Designing a minibinder against a family 2 glycosyltransferase

The target was a glycosyltransferase family 2 protein from Roseobacteraceae, possibly a single domain of it: MNWGLSATILAPAADILRFAAYHIELGAHRLYIYLDDDNPAAFNPLKDHPKVRVQTCDAAHWKKLGGRRPVKHQARQTMNATHAYHRRAEVDWLIHMDADEFTWMPTSSLCRT

The starting design was a 64-residue minibinder: MSWKKMSLEEFKERFPEIAEILEKILGPDYENFDIWVKQKGNKTVIQVYARRDDGEMIIDATKL

Folding the sequences together gives this model.
Amino acid sequence: MNWGLSATILAPAADILRFAAYHIELGAHRLYIYLDDDNPAAFNPLKDHPKVRVQTCDAAHWKKLGGRRPVKHQARQTMNATHAYHRRAEVDWLIHMDADEFTWMPTSSLCRT
Amino acid sequence: MSWKKMSLEEFKERFPEIAEILEKILGPDYENFDIWVKQKGNKTVIQVYARRDDGEMIIDATKL
């Protein structure tokens, strides 16, 4: 059984790369990462990973989804989640993470002595 | 066709595979889950509200 995770992310590249590595290690079959700004430090490593489908949400992206960039981040997240849903042939379950801000951080529970 | 609230125990019984995945994604930092399920035709949508000290995460999972 394969699962995919989609997220619209505005964060430093290191946090995005940690997010991606963490979920791939958990067994994600696909990551659908929507970069909510121009972030080449995140984009370039992710674009070449076989389990990652990364996109920069630029004007061309929003035009392809039928319009212009939504003002509210929740609307951007919803449109991106719908876009990832149309890729559903790759996975059995599609999971989308919604937060007002991208505040996800992996725990270091294994680092305790 | 409407959202139905589901207990964690019932959720794990009815959707064991996705429940395991979501617990791994959320990890130990999140507690107190509110779980809502909606079934529309062949489509199942699960929405989880998970809370921690500094925020709330909303996760949508869709059976494809």

The site centered on a target strand running from Trp93 to Ala99. The binder's third strand paired with it through backbone hydrogen bonds, while its second helix covered a hydrophobic patch formed by target Met1, Trp3, Trp93, Ile95 and Met97. At one end, binder Leu64 lay against target Tyr85 and its neighbors; at the other, binder Met57 reached target Trp104.

All structures and binding outcomes here were computational predictions, and none was measured. Each mutant was made from the running best, initially the starting design, and compared with it.

1. The mutant I21T+R52D+I59L+T62S was far inferior by the score. Beforehand, binder Ile21 had touched target Met1 and Trp3, Arg52 had hydrogen-bonded to the backbone of target Thr103, and Thr62 had rested on target Tyr85 and paired with Leu94. Binder Ile59 had only grazed the target strand. The mutant could not be placed reliably on the target, so no new contacts were available to explain the loss.

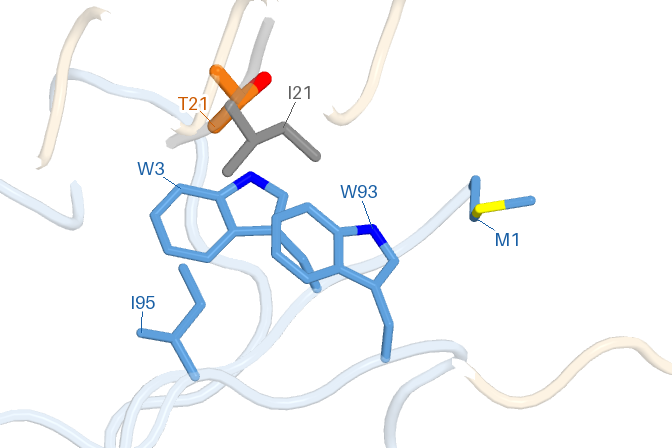
Binder edit I21T near target Met1, Trp3, Trp93 and Ile95, with the old side chain gray, the new one orange and target residues blue. Here and below, any dashes link polar atoms that lie close in one sampled model; the description keeps to bonds found in a majority of the models.

2. I21V+I58V was superior by the score and became the running best. Each edit removed one carbon while preserving a beta-branched side chain. Binder Val21 kept target Trp3 but let go of Met1, and Val58 formed a backbone hydrogen bond with target Asp98, which Ile58 had hardly reached. Longer strand pairing was a plausible cause, although the edits were not tested separately.

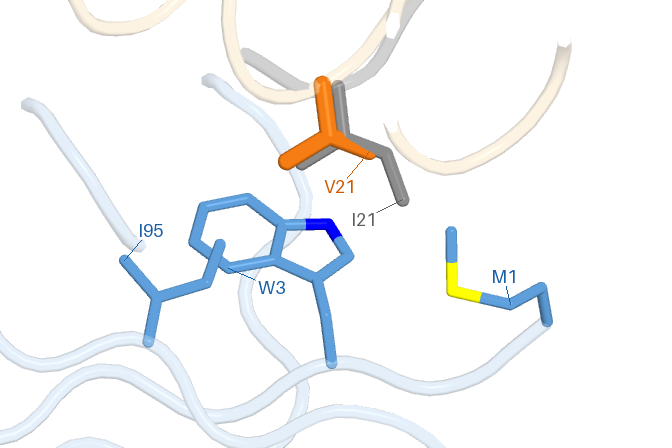
Binder edit I21V beside target Met1, Trp3 and Ile95.

3. V21T+I59L came out about level and was not kept. Binder Thr21, similar to valine in shape, still touched target Trp3. On the third strand, Leu59 reached target Ile95 as well as the Met97 that isoleucine had contacted. Either both edits were tolerated or their effects canceled.

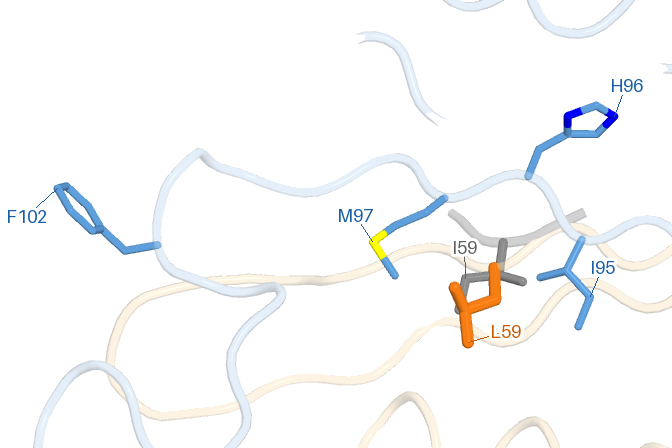
Binder edit I59L with target Ile95, His96, Met97 and Phe102.

4. By the score, I18W+L26V was far inferior. Binder Trp18 met target Trp93 and Ile95, as Ile18 had, but the binder shifted on the target. Binder position 26 made no stable target contact in either form. The large indole may have crowded the patch, or valine, a poorer helix former than leucine, may have unsettled the second helix.

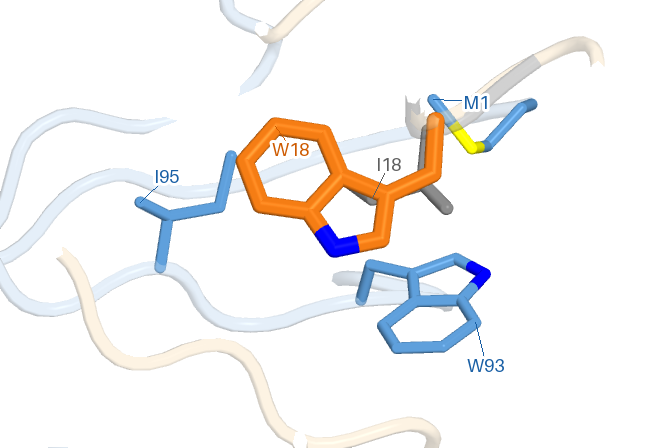
Binder edit I18W near target Met1, Trp93 and Ile95.

5. R52Q+L64K proved inferior to the running best. Binder position 52 had no lasting target contact in either model. The terminal Leu64 had nestled among target Tyr85, Val91, Asp92 and Leu94, whereas Lys64 retained only the backbone hydrogen bond to Asp92. Losing that largely nonpolar packing seemed the likelier cause.

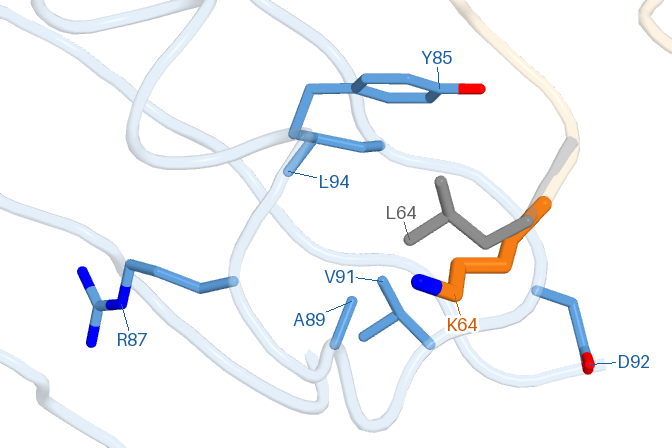
Binder edit L64K among target Tyr85, Arg87, Ala89, Val91, Asp92 and Leu94.

6. V21A+K24F, both on the second helix, gave a far inferior score. Binder Ala21 still touched target Trp3, and Phe24 took over the lysine's contact with target Leu26. Elsewhere, binder Val58 lost its hydrogen bond to target Asp98, Ile59 left target Met97, and Leu64 left target Leu94. Reshaping the helix face may therefore have disturbed the pairing strand.

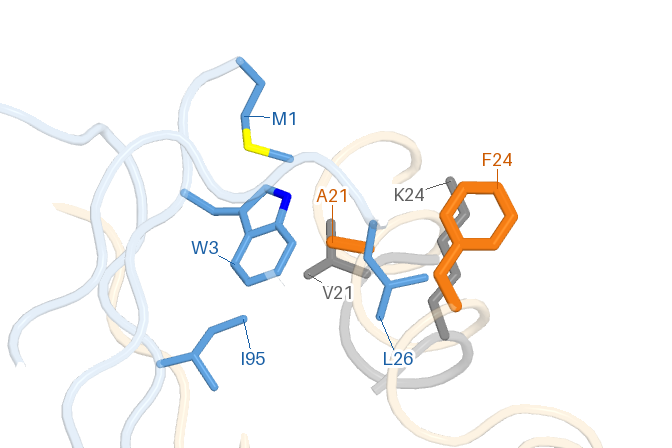
Binder edits V21A+K24F with target Met1, Trp3, Leu26 and Ile95.

7. M1G+I59L+D60E+T62S was superior by the score, and all four edits were carried forward. Binder Leu59 spanned target Ile95 and Met97, where isoleucine had touched only Met97. Binder Glu60 and Ser62 preserved the backbone bonds to target His96 and Leu94, and Ser62 also met target Tyr85. Binder position 1 stayed out of contact, while binder Ile25 gained target His23 and binder Asp29 formed hydrogen bonds with target Thr107. Broader coverage may have helped, but no single edit could be credited.

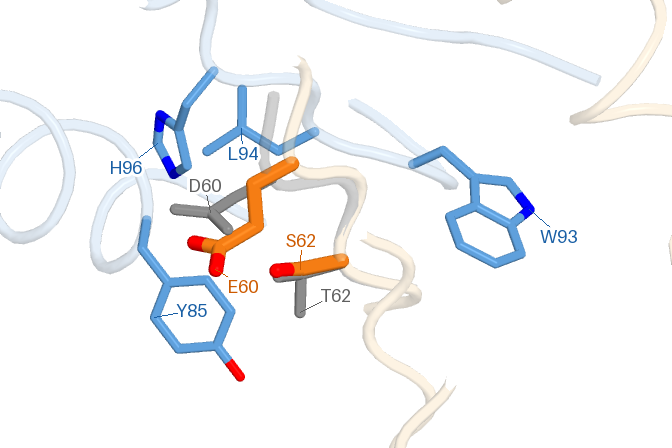
Binder edits T62S+D60E beside target Tyr85, Trp93, Leu94 and His96.

8. With V21F+D29Y, the design was far inferior by the score. Binder Tyr29 leaned on target Pro106 in place of the aspartate's hydrogen bonds to Thr107. Binder Phe21 kept target Trp3, but its helix neighbors Leu22 and Ile25 lost target Ile95, and Lys24 lost target Leu26. The phenyl ring may have propped the helix away from the patch, compounding the loss of polar contacts.

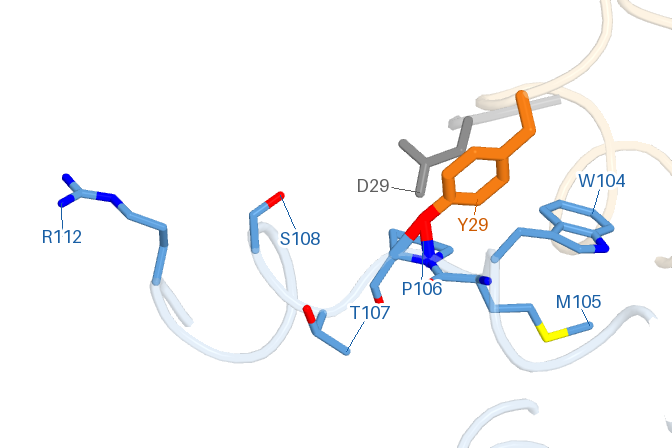
Binder edit D29Y near target Trp104, Met105, Pro106, Thr107, Ser108 and Arg112.

9. E56Q+V58L left the score essentially unchanged, and the running best stood. Binder Glu56 had sat near the like-charged target Asp100; Gln56 removed that charge and made a backbone hydrogen bond there. Binder Leu58 maintained the pairing with target Asp98. The contacts looked favorable and did not explain the lack of gain.

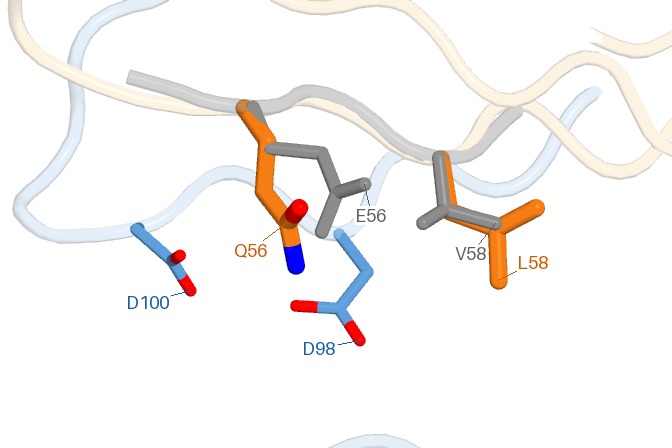
Binder edits E56Q+V58L beside target Asp98 and Asp100.

10. D53K+E56K, superior by the score, became the new running best. Binder Lys56 replaced the negative charge near target Asp100 with a positive one and formed a backbone hydrogen bond to that residue. Position 53 made no stable contact before or after. Farther off, binder Phe11 and Phe15 gained target Trp93 and Ile18 gained target Met1, although binder Ile25 lost target His23 and Ile95. A more positive loop plausibly suited this acidic stretch of the target, but neither lysine was tested alone.

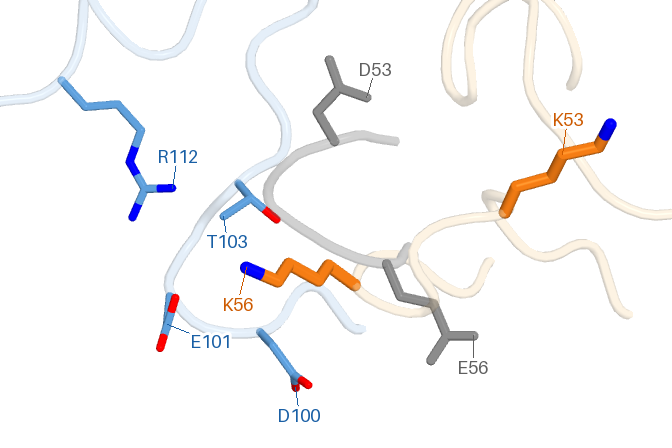
Binder edits E56K+D53K with target Asp100, Glu101, Thr103 and Arg112.

11. The mutant R52L+E60F+S62I+K63Y was far inferior. Binder Leu52 lost the arginine's hydrogen bonds to target Thr103. Binder Phe60 and Ile62 gave up backbone pairing with target His96 and Leu94, the former settling on Ile95 and Met97 and the latter on Trp93. Binder position 63 moved off target Trp93 to meet Tyr85 and take over the Leu94 bond. The binder had shifted, apparently because the new hydrophobic pattern favored a different strand register.

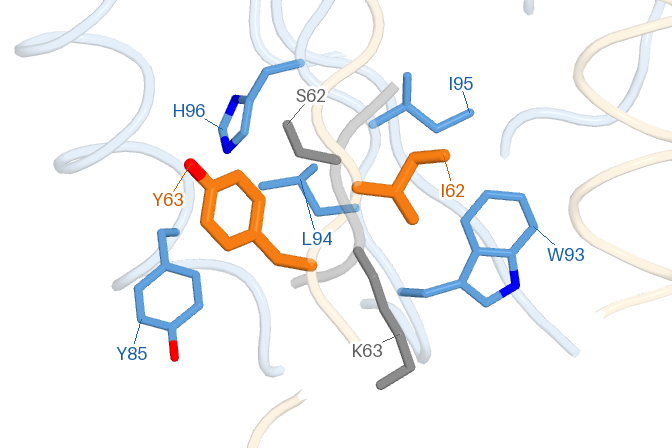
Binder edits K63Y+S62I, with the old binder laid onto the new pose, near target Tyr85, Trp93, Leu94, Ile95 and His96.

12. For E17W+M57D, the score was far inferior to that of the running best. Binder Glu17 had touched only target Met1, while Trp17 spread onto target Asn2, Trp3 and Trp93 too, and the binder moved. Binder Met57 had lain against target Met97 and Trp104, but Asp57 merely brushed the acidic Asp98 and Glu101. Trading hydrophobic packing for a like charge was probably costly, though the tryptophan may also have displaced the helix.

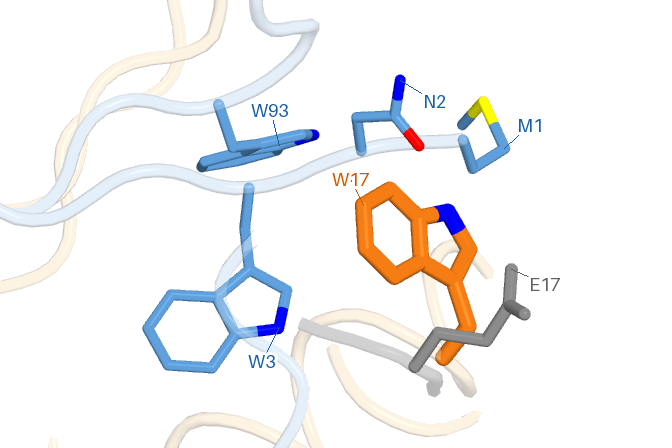
Binder edit E17W beside target Met1, Asn2, Trp3 and Trp93.

13. K24R+A61I was inferior by the score. Binder Arg24 kept its packing against target Leu26 and added a hydrogen bond to that residue's backbone. Binder Ile61 touched target Ile95 as well as the Trp93 that alanine had met. However, binder Phe11, Ile18 and Leu22 lost target Trp93, Met1 and Ile95, respectively, suggesting that local gains came at the expense of helix packing.

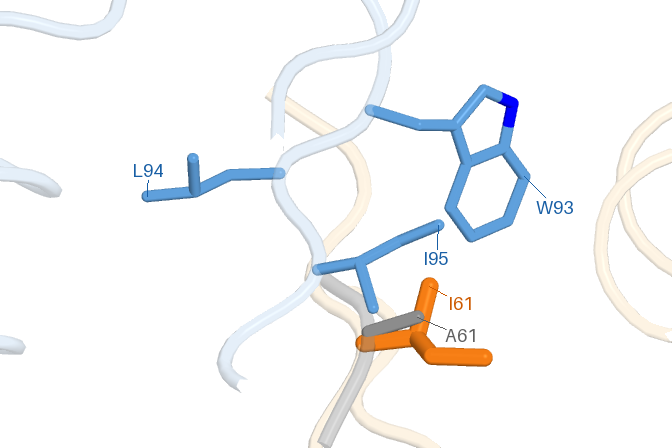
Binder edit A61I with target Trp93, Leu94 and Ile95.

14. Q39E+A61I also gave an inferior score. Binder position 39, on the first strand, had no stable target contact with either side chain. Binder Ile61 again added target Ile95, and the same helix contacts disappeared, while binder Asp29 gained hydrogen bonds to target Thr107 and Ser108. The repetition pointed toward the shared edit at position 61.

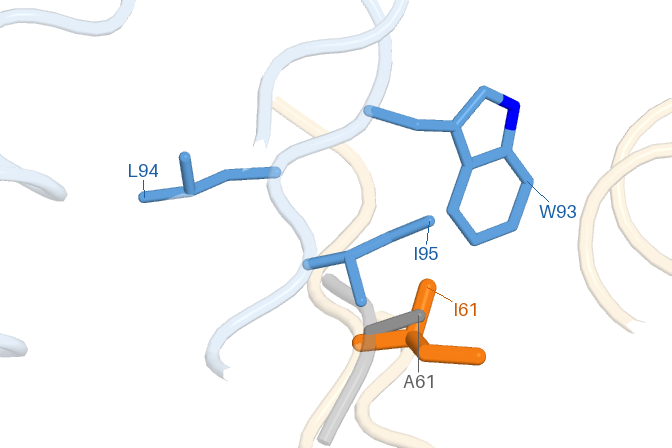
Binder edit A61I beside target Trp93, Leu94 and Ile95.

15. By the score, A61L+K63S was inferior. Binder Ser63 retained the lysine's contact with target Trp93, and Leu61 reached both Trp93 and Ile95. The binder shifted, its Lys43 gaining a hydrogen bond to target Tyr85, and its Phe11, Ile18 and Leu22 suffered the same losses as before. Because leucine behaved like isoleucine, bulk seemed a likelier problem than beta branching.

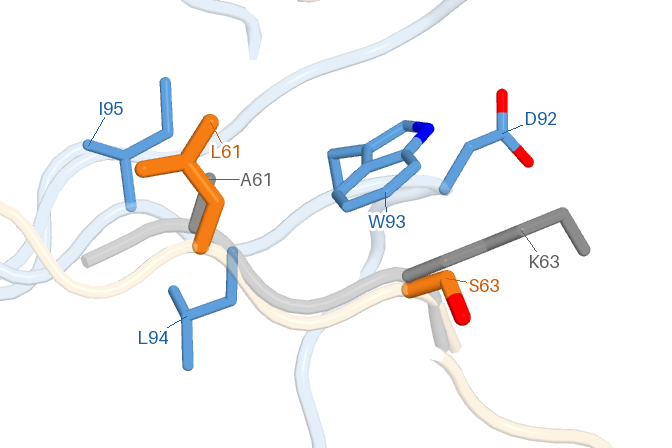
Binder edits A61L+K63S near target Asp92, Trp93, Leu94 and Ile95.

16. S62V+L64N was roughly equivalent to the running best and was not adopted. Binder Val62 kept the backbone bond to target Leu94 and added packing against Tyr85. Binder Asn64 gave up the leucine's packing with target Tyr85, Val91 and Leu94, but stayed paired with Asp92 and hydrogen-bonded to the backbones of Arg88 and Val91. These additions may have supplied compensation that the earlier Lys64 mutant lacked.

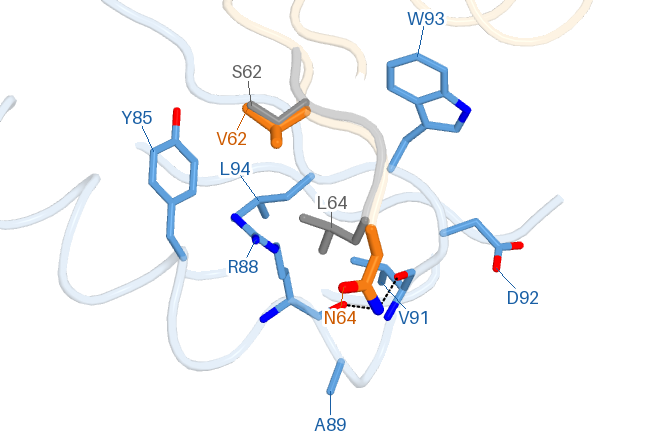
Binder edits L64N+S62V among target Tyr85, Arg88, Val91, Asp92 and Leu94.

17. The mutant D29E+A61I proved inferior by the score. Neither aspartate nor glutamate at binder position 29 held a stable target contact in this comparison. Binder Ile61 once more gained target Ile95 while the same helix contacts vanished, consistent with a larger side chain acting as a wedge between the helices and the target.

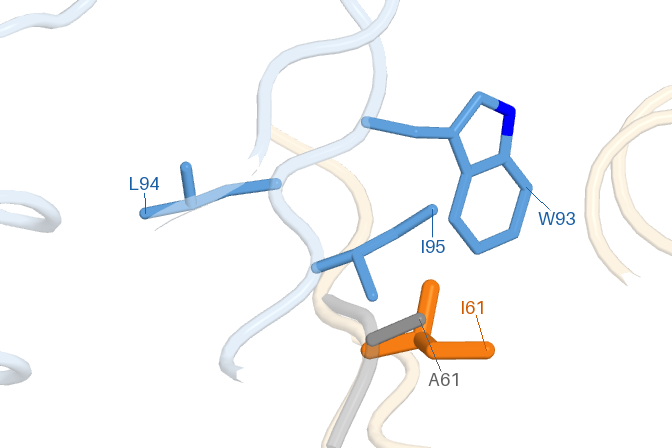
Binder edit A61I near target Trp93, Leu94 and Ile95.

18. F11L+K56E+M57L+E60D scored on a par with the running best, which stayed in place. Binder Leu11 lost target Trp93, and Leu57 kept target Met97 while exchanging Trp104 for Ala99. Binder Glu56 and Asp60 preserved the backbone bonds to target Asp100 and His96. The Asp100 bond thus did not require lysine, a caution against crediting the earlier gain to the charge at position 56 alone.

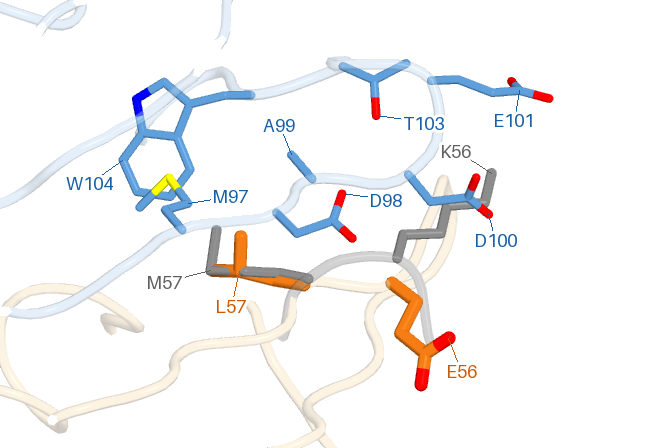
Binder edits M57L+K56E with target Met97, Asp98, Ala99, Asp100, Glu101, Thr103 and Trp104.

19. M57L+A61I was inferior to the running best. Binder Leu57 again traded target Trp104 for Ala99, and Ile61 added target Ile95, with the familiar losses at binder Phe11, Ile18 and Leu22. Since Leu57 had just appeared in a neutral mutant, position 61 was the likelier cause, although it was never edited alone.

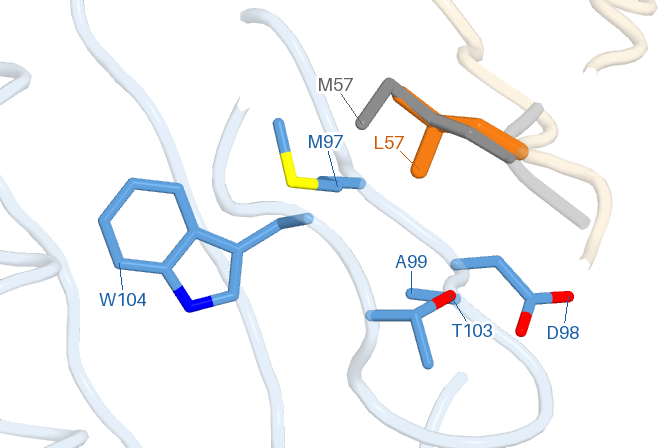
Binder edit M57L beside target Met97, Asp98, Ala99, Thr103 and Trp104.

The overall best was mutant 10, which carried M1G+I21V+D53K+E56K+I58V+I59L+D60E+T62S relative to the start. It was far superior to the starting design by the score, and its interface was predicted with confidence. Its sequence was: GSWKKMSLEEFKERFPEIAEVLEKILGPDYENFDIWVKQKGNKTVIQVYARRKDGKMVLEASKL

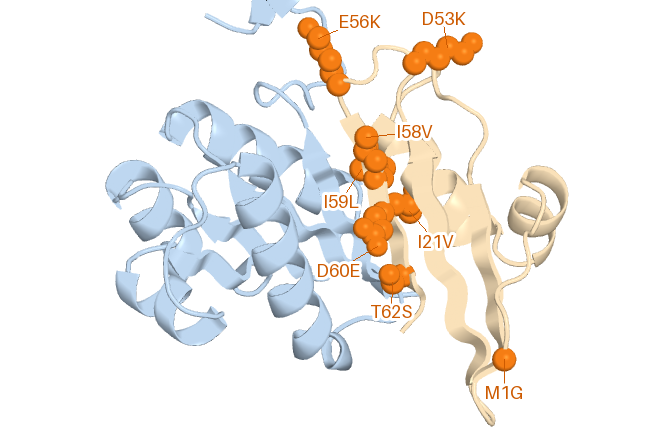
The whole final complex, with the target pale blue, the binder pale orange and side chains that differ from the start as orange spheres.

The predictions favored a binder that paired with the target strand along its length, with backbone hydrogen bonds from binder positions 56, 58, 60, 62 and 64 to target Asp100, Asp98, His96, Leu94 and Asp92. These positions accepted several side chains while the register held. Between them, the preferred binder residues were methionine or leucine at 57 against target Met97, an aliphatic residue such as leucine at 59, and a small alanine at 61 against target Trp93. Binder position 64 suited leucine, with asparagine tolerated alongside Val62.

Over the hydrophobic patch, the models favored moderate aliphatic side chains at binder positions 18, 21, 22 and 25, with binder Phe11 and Phe15 close against target Trp93. They also favored a more positive loop at binder positions 52 to 56, facing the acidic region around target Asp100. The changes to avoid for predicted binding, all inferred from combined edits, were aromatic bulk on the second helix, aspartate at 57, lysine at 64, a run of large hydrophobic residues that could shift the strand register and, most consistently, isoleucine or leucine in place of binder Ala61.